Engineer: The target is a HEAT repeat protein from an unclassified Streptomyces, with this sequence: MVPINPTHTTARQTRPAAALRAEAPSVRLQAALTAGSAPAVLETLVERCAAEPDFFARDMLSWALTRLPPRTVLPRIREELGSAHPRTRSQALHTLSKINDRSTWAWITRPMLRDPDDETARTAWRTAVLLVPEGEEENLADELPCNSGRGGRDVRLSRALAGLGAARAP

The starting design is an 84-residue minibinder: GDDDEKFEEFKEILISAFRYVLDDDDDDDDDERLERRMNALVSVFVDMVSESNPSGISSAGEIGKRRTKLARIARRALKREERR

This is the structural model for those sequences.
Amino acid sequence: MVPINPTHTTARQTRPAAALRAEAPSVRLQAALTAGSAPAVLETLVERCAAEPDFFARDMLSWALTRLPPRTVLPRIREELGSAHPRTRSQALHTLSKINDRSTWAWITRPMLRDPDDETARTAWRTAVLLVPEGEEENLADELPCNSGRGGRDVRLSRALAGLGAARAP
Amino acid sequence: GDDDEKFEEFKEILISAFRYVLDDDDDDDDDERLERRMNALVSVFVDMVSESNPSGISSAGEIGKRRTKLARIARRALKREERR
């Protein structure tokens, strides 16, 4: 967790784009909450998702993205899934889980489930479990690594997936 | 008046953000972290309401009362949503 900056706080509430770059996390949080839902804010929100160091402010940027029309936001989120930056990839996956559009299931790939960045892999699994269609649960469970030291949290997801597969009786 | 309508608009934004935060059943969330996030949202909302009040007469005591009332309203609304 990044500490709150105690040095400077600008109390300005002027325009959302400028406030999204303010020094104080609380000002950036307010800007995210008031960014609106017009398609024109898409690129600003995406750029700020990549740059925002405060977890909660960044999470509210994902919230702001969920308010945009899916036709506008989803193709852009798909581009972020391919980012070289792990935080950007994990944030994009998180935003997909919050949008919860079943058509994005196909975007969750095996490399994402095995991402070398632990947070990205965990987020990919969480998102995949949410989006998995009927009949694909066992295929998803087969992607779990066996006896992996990285698999502690994945073991919990594996148990949930196995229960989901066993419950799929007609 | 207009102030009441701005308050209702901000309240809807706040409730939407609360619902989003509570909808996340992330393994990392705990009650203390969740409460801190909710308090941060309430504080931002109070600031927005205070800045939109052109009278500029609000005292610290009145701001505190509005913050407490808004937090209560938001928590009740979120509990109703959780029952669904």

How does it sit?

Analyst: All structures and binding changes here are computed by modelling each variant, with nothing measured. The binder's first helix lies against target Trp63, with its Tyr20 reaching among target Asp59, Met60, His94 and Lys98. Its second helix covers target Leu29, Leu33 and Phe56, and the acidic loop between them meets target Arg126.

Engineer: The first round changes serine 16 to methionine, leucine 41 to valine and methionine 48 to threonine. What were they touching?

Analyst: On the target, Ser16 hydrogen-bonds to Trp63, Leu41 rests on Leu33 and Phe56, and Met48 meets Gln30 and Thr34. Predicted affinity decreases sharply, and the binder has no reliable placement. Shortening two hydrophobic side chains may leave gaps.

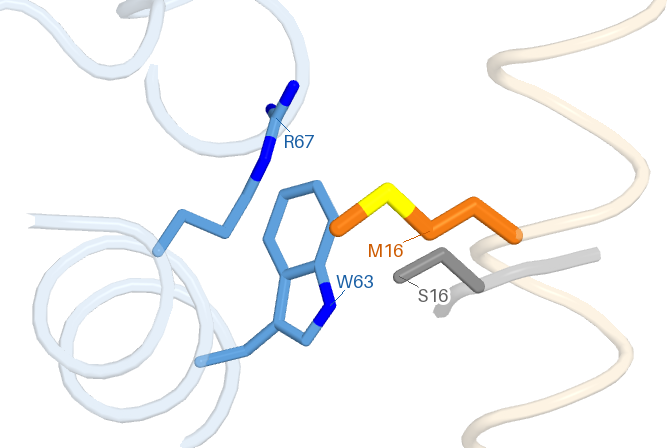
Serine 16 to methionine, overlaid on the earlier pose near target Trp63 and Arg67, with the old side chain gray, the new one orange and target residues blue. The close-ups each come from a single predicted structure, whose polar contacts are dashed; the text follows the consensus of the predictions, so the two can differ.

Engineer: What about isoleucine 13 to tyrosine, tyrosine 20 to alanine, aspartate 28 to glutamate and alanine 40 to leucine?

Analyst: Ile13 touches target Trp63, Ala40 touches target Phe56, and Asp28 has no regular partner. Tyr20 hydrogen-bonds to target Asp59 and His94. The set is predicted to impair binding severely, leaving the pose uncertain. Losing tyrosine's ring and hydroxyl is a plausible cause, though it isn't isolated.

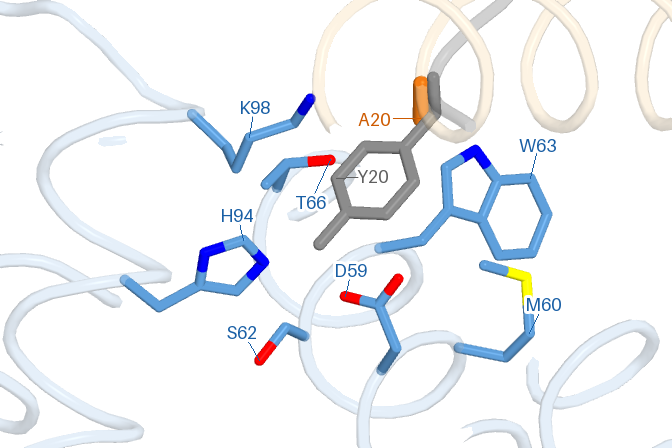
Tyrosine 20 to alanine, overlaid on the earlier pose among target Asp59, Trp63, His94 and Lys98.

Engineer: And aspartate 26 to glycine with arginine 37 to lysine?

Analyst: Both original residues form salt bridges, Asp26 with target Arg126 and Arg37 with target Asp59. Arg37 also lies against target Phe56. Predicted affinity decreases, with no dependable pose. Lysine keeps the charge but lacks arginine's flat end, which may suit an aromatic neighbor better.

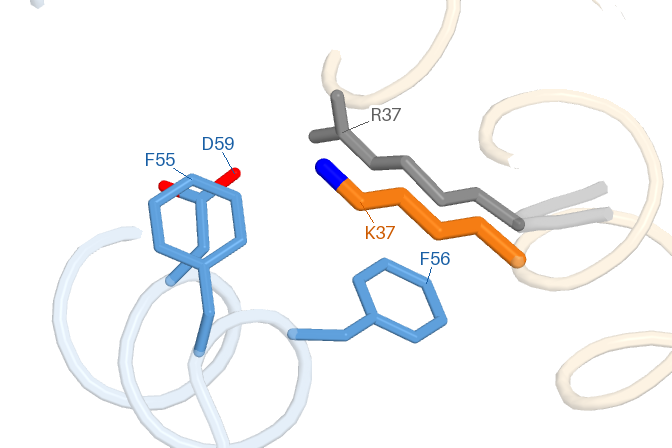
Arginine 37 to lysine, overlaid on the earlier pose beside target Phe55, Phe56 and Asp59.

Engineer: Next comes alanine 40 to arginine with glutamate 51 to glutamine.

Analyst: Ala40 sits on target Phe56, and Glu51 grazes target Gln30. This pair is predicted to impair binding greatly. No trustworthy pose emerges, so contacts can't say which substitution matters.

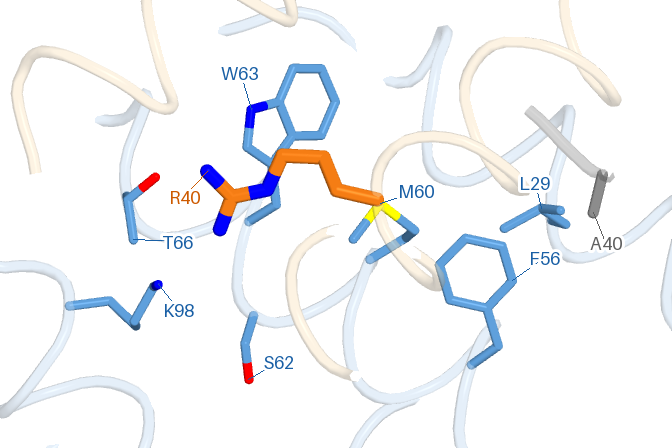
Alanine 40 to arginine, overlaid on the earlier pose, with target residues including Leu29 and Phe56.

Engineer: How about alanine 17 to tryptophan, arginine 33 to methionine, leucine 41 to tyrosine and valine 44 to leucine?

Analyst: Ala17 faces target Trp63, and Arg33 target Phe55. Leu41 and Val44 share target Leu33, reaching its neighbors Phe56 and Leu29 respectively. There is a large decrease in predicted affinity, and placement is unresolved. Enlarging three closely fitted side chains could hold the helices off the surface.

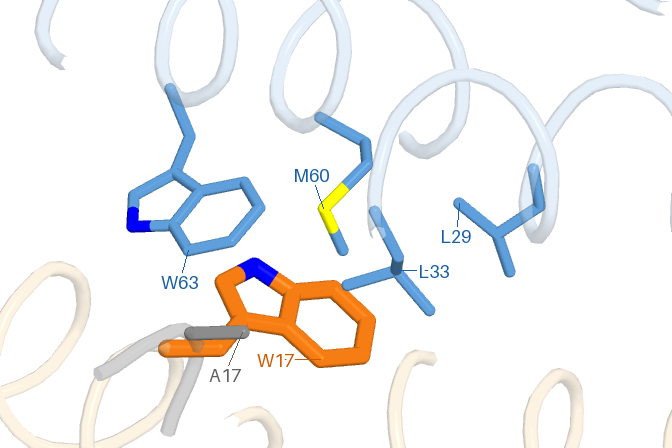
Alanine 17 to tryptophan, with target Leu29, Leu33, Met60 and Trp63.

Engineer: Then serine 16 to leucine, tyrosine 20 to asparagine, aspartate 23 to tryptophan and alanine 40 to valine?

Analyst: Ser16 and Tyr20 both meet target Trp63, Asp23 brushes target Lys98, and Ala40 contacts target Phe56. Predicted affinity decreases steeply, without a settled pose. Asparagine can hydrogen-bond, but is probably too short to replace tyrosine.

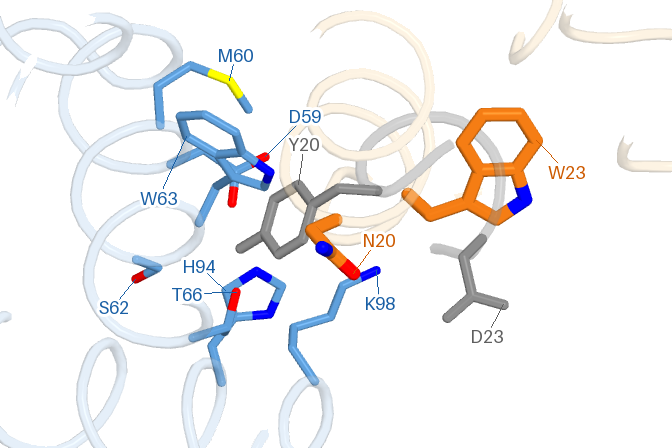
Tyrosine 20 to asparagine and aspartate 23 to tryptophan, overlaid on the earlier pose near target Asp59, Trp63, His94 and Lys98.

Engineer: What happens with aspartate 28 to asparagine, leucine 41 to phenylalanine, methionine 48 to leucine and glutamate 51 to tyrosine?

Analyst: Asp28 is free, Leu41 spans target Leu33 and Phe56, and Met48 and Glu51 lie by target Gln30. Together they are predicted to impair binding heavily. The pose is unclear, though a rigid ring may fit poorly in leucine's space.

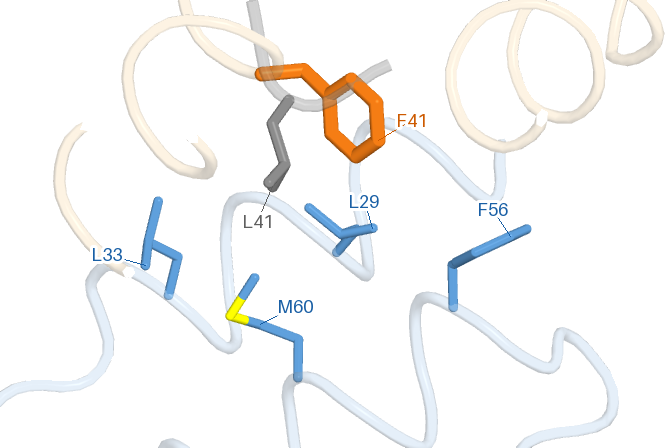
Leucine 41 to phenylalanine, with target Leu29, Leu33, Phe56 and Met60.

Engineer: And isoleucine 13 to threonine with aspartate 28 to alanine?

Analyst: Only Ile13 has a steady partner, target Trp63. Predicted affinity decreases, and no firm pose results. Threonine may offer that ring too little hydrophobic surface. The starting design remains the running best.

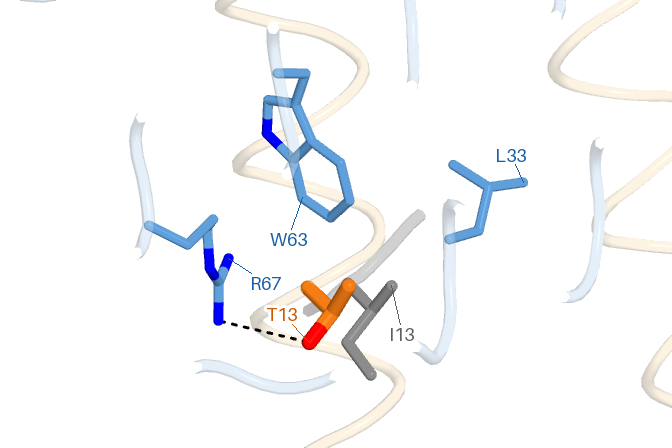
Isoleucine 13 to threonine, with target Leu33, Trp63 and Arg67.

Engineer: Now serine 16 to aspartate, aspartate 47 to glycine and arginine 66 to leucine.

Analyst: Ser16 hydrogen-bonds to target Trp63, Asp47 skims target Gln30, and Arg66, in the third helix, has no lasting target contact. These are predicted to improve binding greatly, and all three enter the running best. Asp16 keeps the hydrogen bond, plausibly accepting it from the tryptophan's ring NH, as methionine and leucine side chains would struggle to do. Binder Leu14 gains contact with target Leu33, while Tyr20 loses some with target Asp59. Gly47 and Leu66 add no contacts, so the gain's size is unexplained.

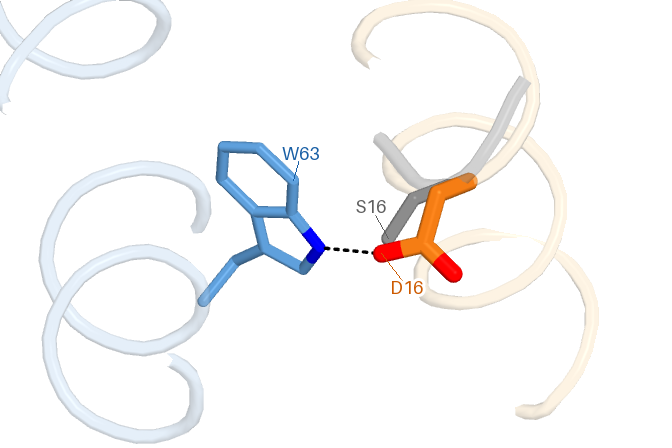
Serine 16 to aspartate, beside target Trp63.

Engineer: From that design, what about leucine 14 to methionine, alanine 17 to leucine, aspartate 28 to glutamate and arginine 37 to lysine?

Analyst: Leu14 touches target Leu33, Ala17 target Trp63 and Arg37 target Phe56, while Asp28 is unengaged. Predicted affinity decreases substantially. Leu17 adds target Leu33 and Met60, but Met14 disengages, Lys37 hardly reaches Phe56, and binder Asp16 no longer rests against Trp63. Extra bulk at 17 may displace its neighbors.

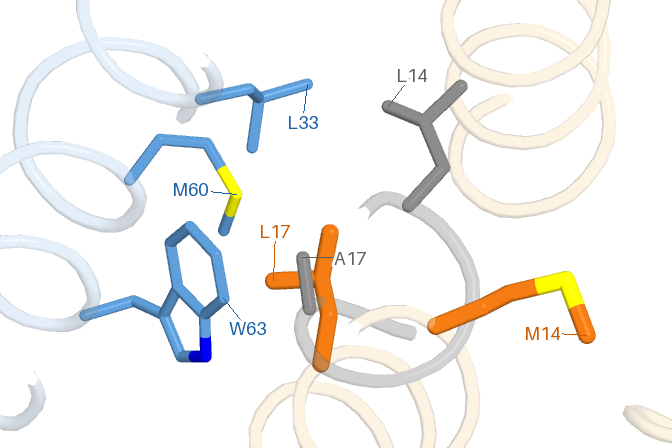
Alanine 17 to leucine and leucine 14 to methionine, with target Leu33, Met60 and Trp63.

Engineer: What of arginine 33 to phenylalanine with alanine 40 to arginine?

Analyst: Arg33 has no steady partner in this design, and Ala40 touches target Phe56. Predicted affinity increases, so both join the running best. Arg40 lies along target Leu29 and Phe56 and forms a salt bridge with target Asp54, although binder Asp16 loses hold of Trp63. Phe33 stays unengaged. Arginine's long stem and charged tip seem suited to a hydrophobic patch with an acidic edge. It fared badly alongside Gln51 in the starting design, so context apparently matters.

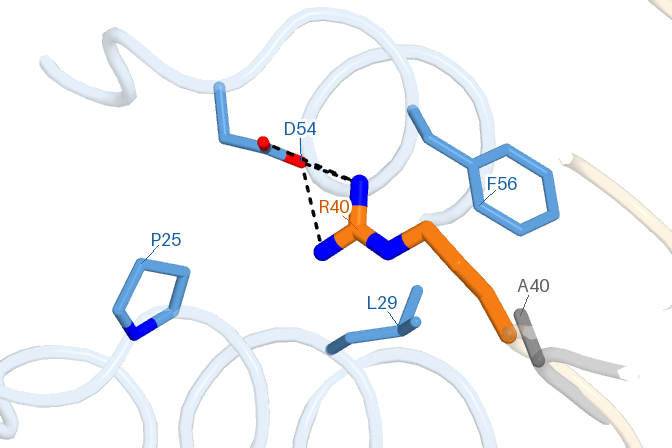
Alanine 40 to arginine, with target Pro25, Leu29, Asp54 and Phe56.

Engineer: Then aspartate 23 to arginine, aspartate 26 to glycine, valine 44 to alanine and isoleucine 73 to leucine?

Analyst: Asp23's backbone hydrogen-bonds to target Lys98, Asp26 now only grazes target Arg126 and Arg159, Val44 covers target Leu29, Gln30 and Leu33, and Ile73 has no target partner. The combination is predicted to improve binding, and all four carry forward. The pose shifts. Arg23 adds a hydrogen bond to Lys98's backbone, Asp16 regains target Trp63, and Tyr20 regains its bond to target Asp59's backbone. Ala44 makes only light contact, perhaps letting the binder resettle. Gly26 may be tolerable now because there was no salt bridge left to lose.

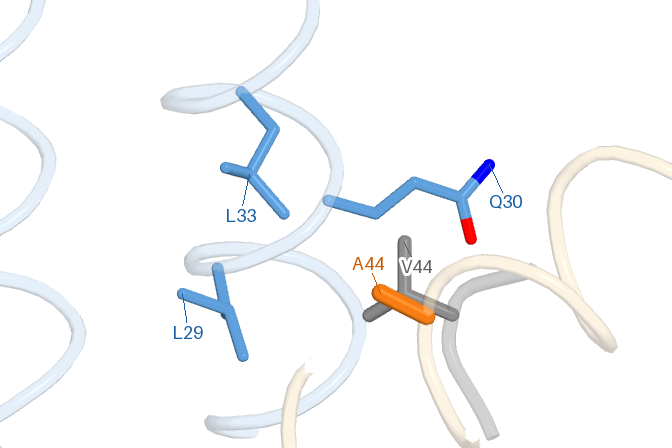
Valine 44 to alanine, with target Leu29, Gln30 and Leu33.

Engineer: How do lysine 11 to leucine, arginine 37 to glycine and serine 52 to alanine fare?

Analyst: Of these, only Arg37 engages the target, across Phe55 and Phe56. Predicted affinity decreases markedly. Gly37 scarcely meets Phe56, and the first helix loses contacts with target Leu33, Trp63 and Thr66, despite small additions on the second. Glycine probably uncovers the rings and may loosen the helix.

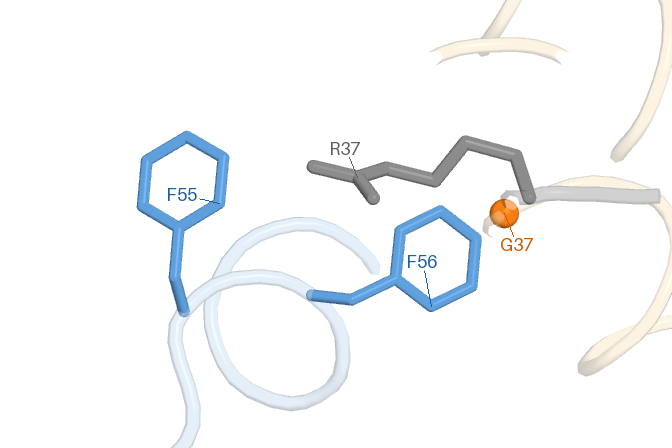
Arginine 37 to glycine, with target Phe55 and Phe56.

Engineer: And alanine 17 to phenylalanine, aspartate 28 to tyrosine, leucine 41 to tyrosine and glycine 47 to histidine?

Analyst: Ala17 meets target Trp63, Leu41 target Leu33 and Phe56, and Gly47 just reaches target Gln30. Asp28 is free. They are predicted to impair binding badly. Phe17 adds target Met60, and Tyr41 trades Leu33 for a hydrogen bond to target Asp59. However, the pose moves, and Tyr20 loses Met60 and its bond to target His94. The new rings seem to gain contacts at that anchor's expense.

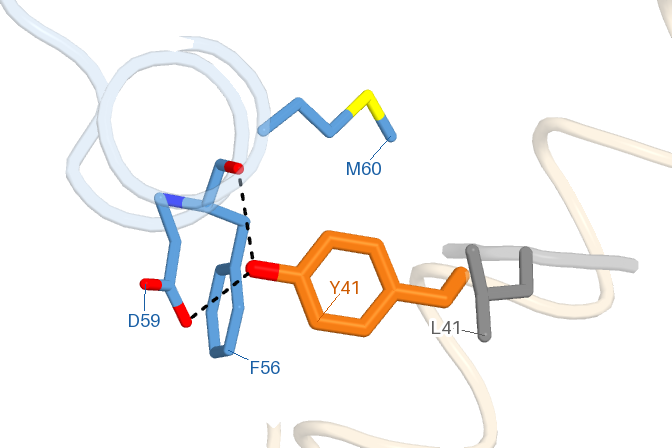
Leucine 41 to tyrosine, with the old binder overlaid on the new pose beside target Phe56, Asp59 and Met60.

Engineer: What about phenylalanine 7 to tyrosine, serine 59 to proline and arginine 84 to glutamine?

Analyst: None of those binder residues steadily touches the target. Predicted affinity decreases by a wide margin. The replacements make no contacts either, yet the pose shifts, Val21 loses its backbone bond to target Lys98, and Arg37 leaves target Phe55. The effect looks indirect, perhaps from proline disturbing the third helix.

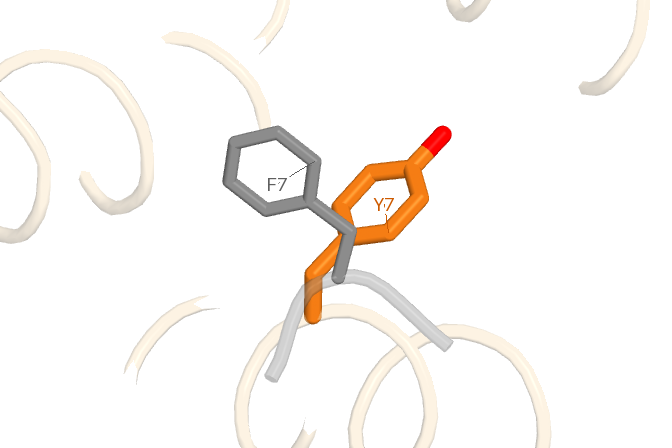
Phenylalanine 7 to tyrosine, with the old binder overlaid on the new pose and no target residue close enough to draw.

Engineer: And tyrosine 20 to phenylalanine with leucine 41 to threonine?

Analyst: Tyr20 hydrogen-bonds to target Asp59 and His94, and Leu41 sits against target Leu33 and Phe56. The pair is predicted to impair binding strongly. Phe20 still touches target Trp63 and Lys98 but, lacking the hydroxyl, loses the bonds to Asp59 and His94. Thr41 disengages, and the pose shifts. Either loss could contribute.

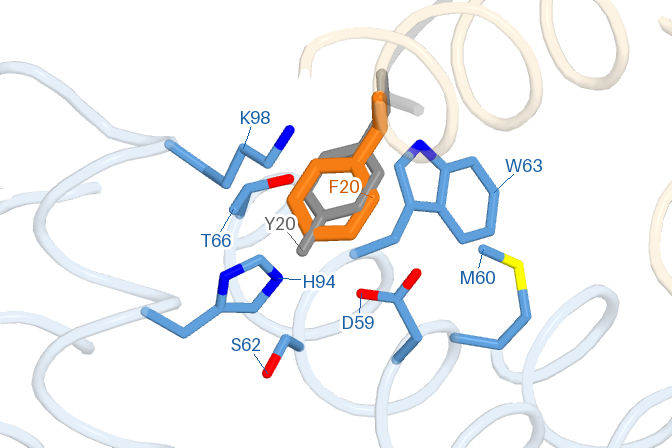
Tyrosine 20 to phenylalanine, with target Asp59, Met60, Trp63, His94 and Lys98.

Engineer: Which design comes out best overall?

Analyst: The one from round twelve, with a confidently modelled interface and much higher predicted affinity than the start. It carries Asp16, Arg23, Gly26, Phe33, Arg40, Ala44, Gly47, Leu66 and Leu73: GDDDEKFEEFKEILIDAFRYVLRDDGDDDDDEFLERRMNRLVSAFVGMVSESNPSGISSAGEIGKLRTKLARLARRALKREERR

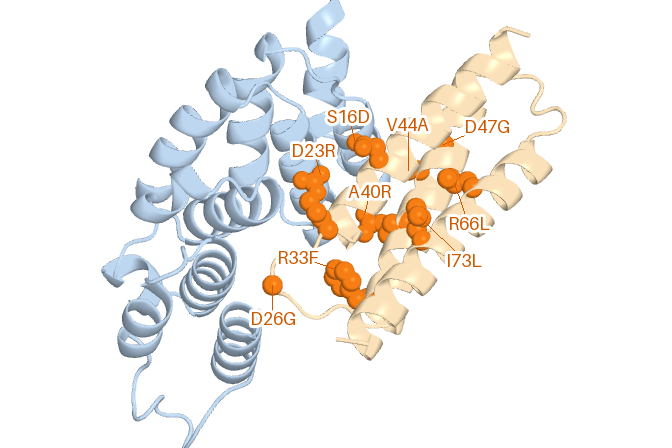
The whole final complex, with the target pale blue, the binder pale orange and side chains that differ from the start as orange spheres.

Engineer: So what does this target want from a binder?

Analyst: The predictions favor tyrosine at binder position 20, with its ring against target Trp63 and hydrogen bonds to Asp59 and His94. Beside Trp63, they favor a hydrogen-bond acceptor at 16 and little bulk at 17. Leucines at 14 and 41 cover target Leu33, arginines at 37 and 40 flank target Phe56, and Arg40 pairs with target Asp54. In the binder's loop, Arg23 holds target Lys98, while Asp25 and Asp27 complement target Lys98, Arg126 and Arg159. The predictions disfavor designs that replace Tyr20, Arg37 or Leu41, enlarge Ala17, or put proline in the third helix. Since substitutions always came in groups, each of these preferences is an inference.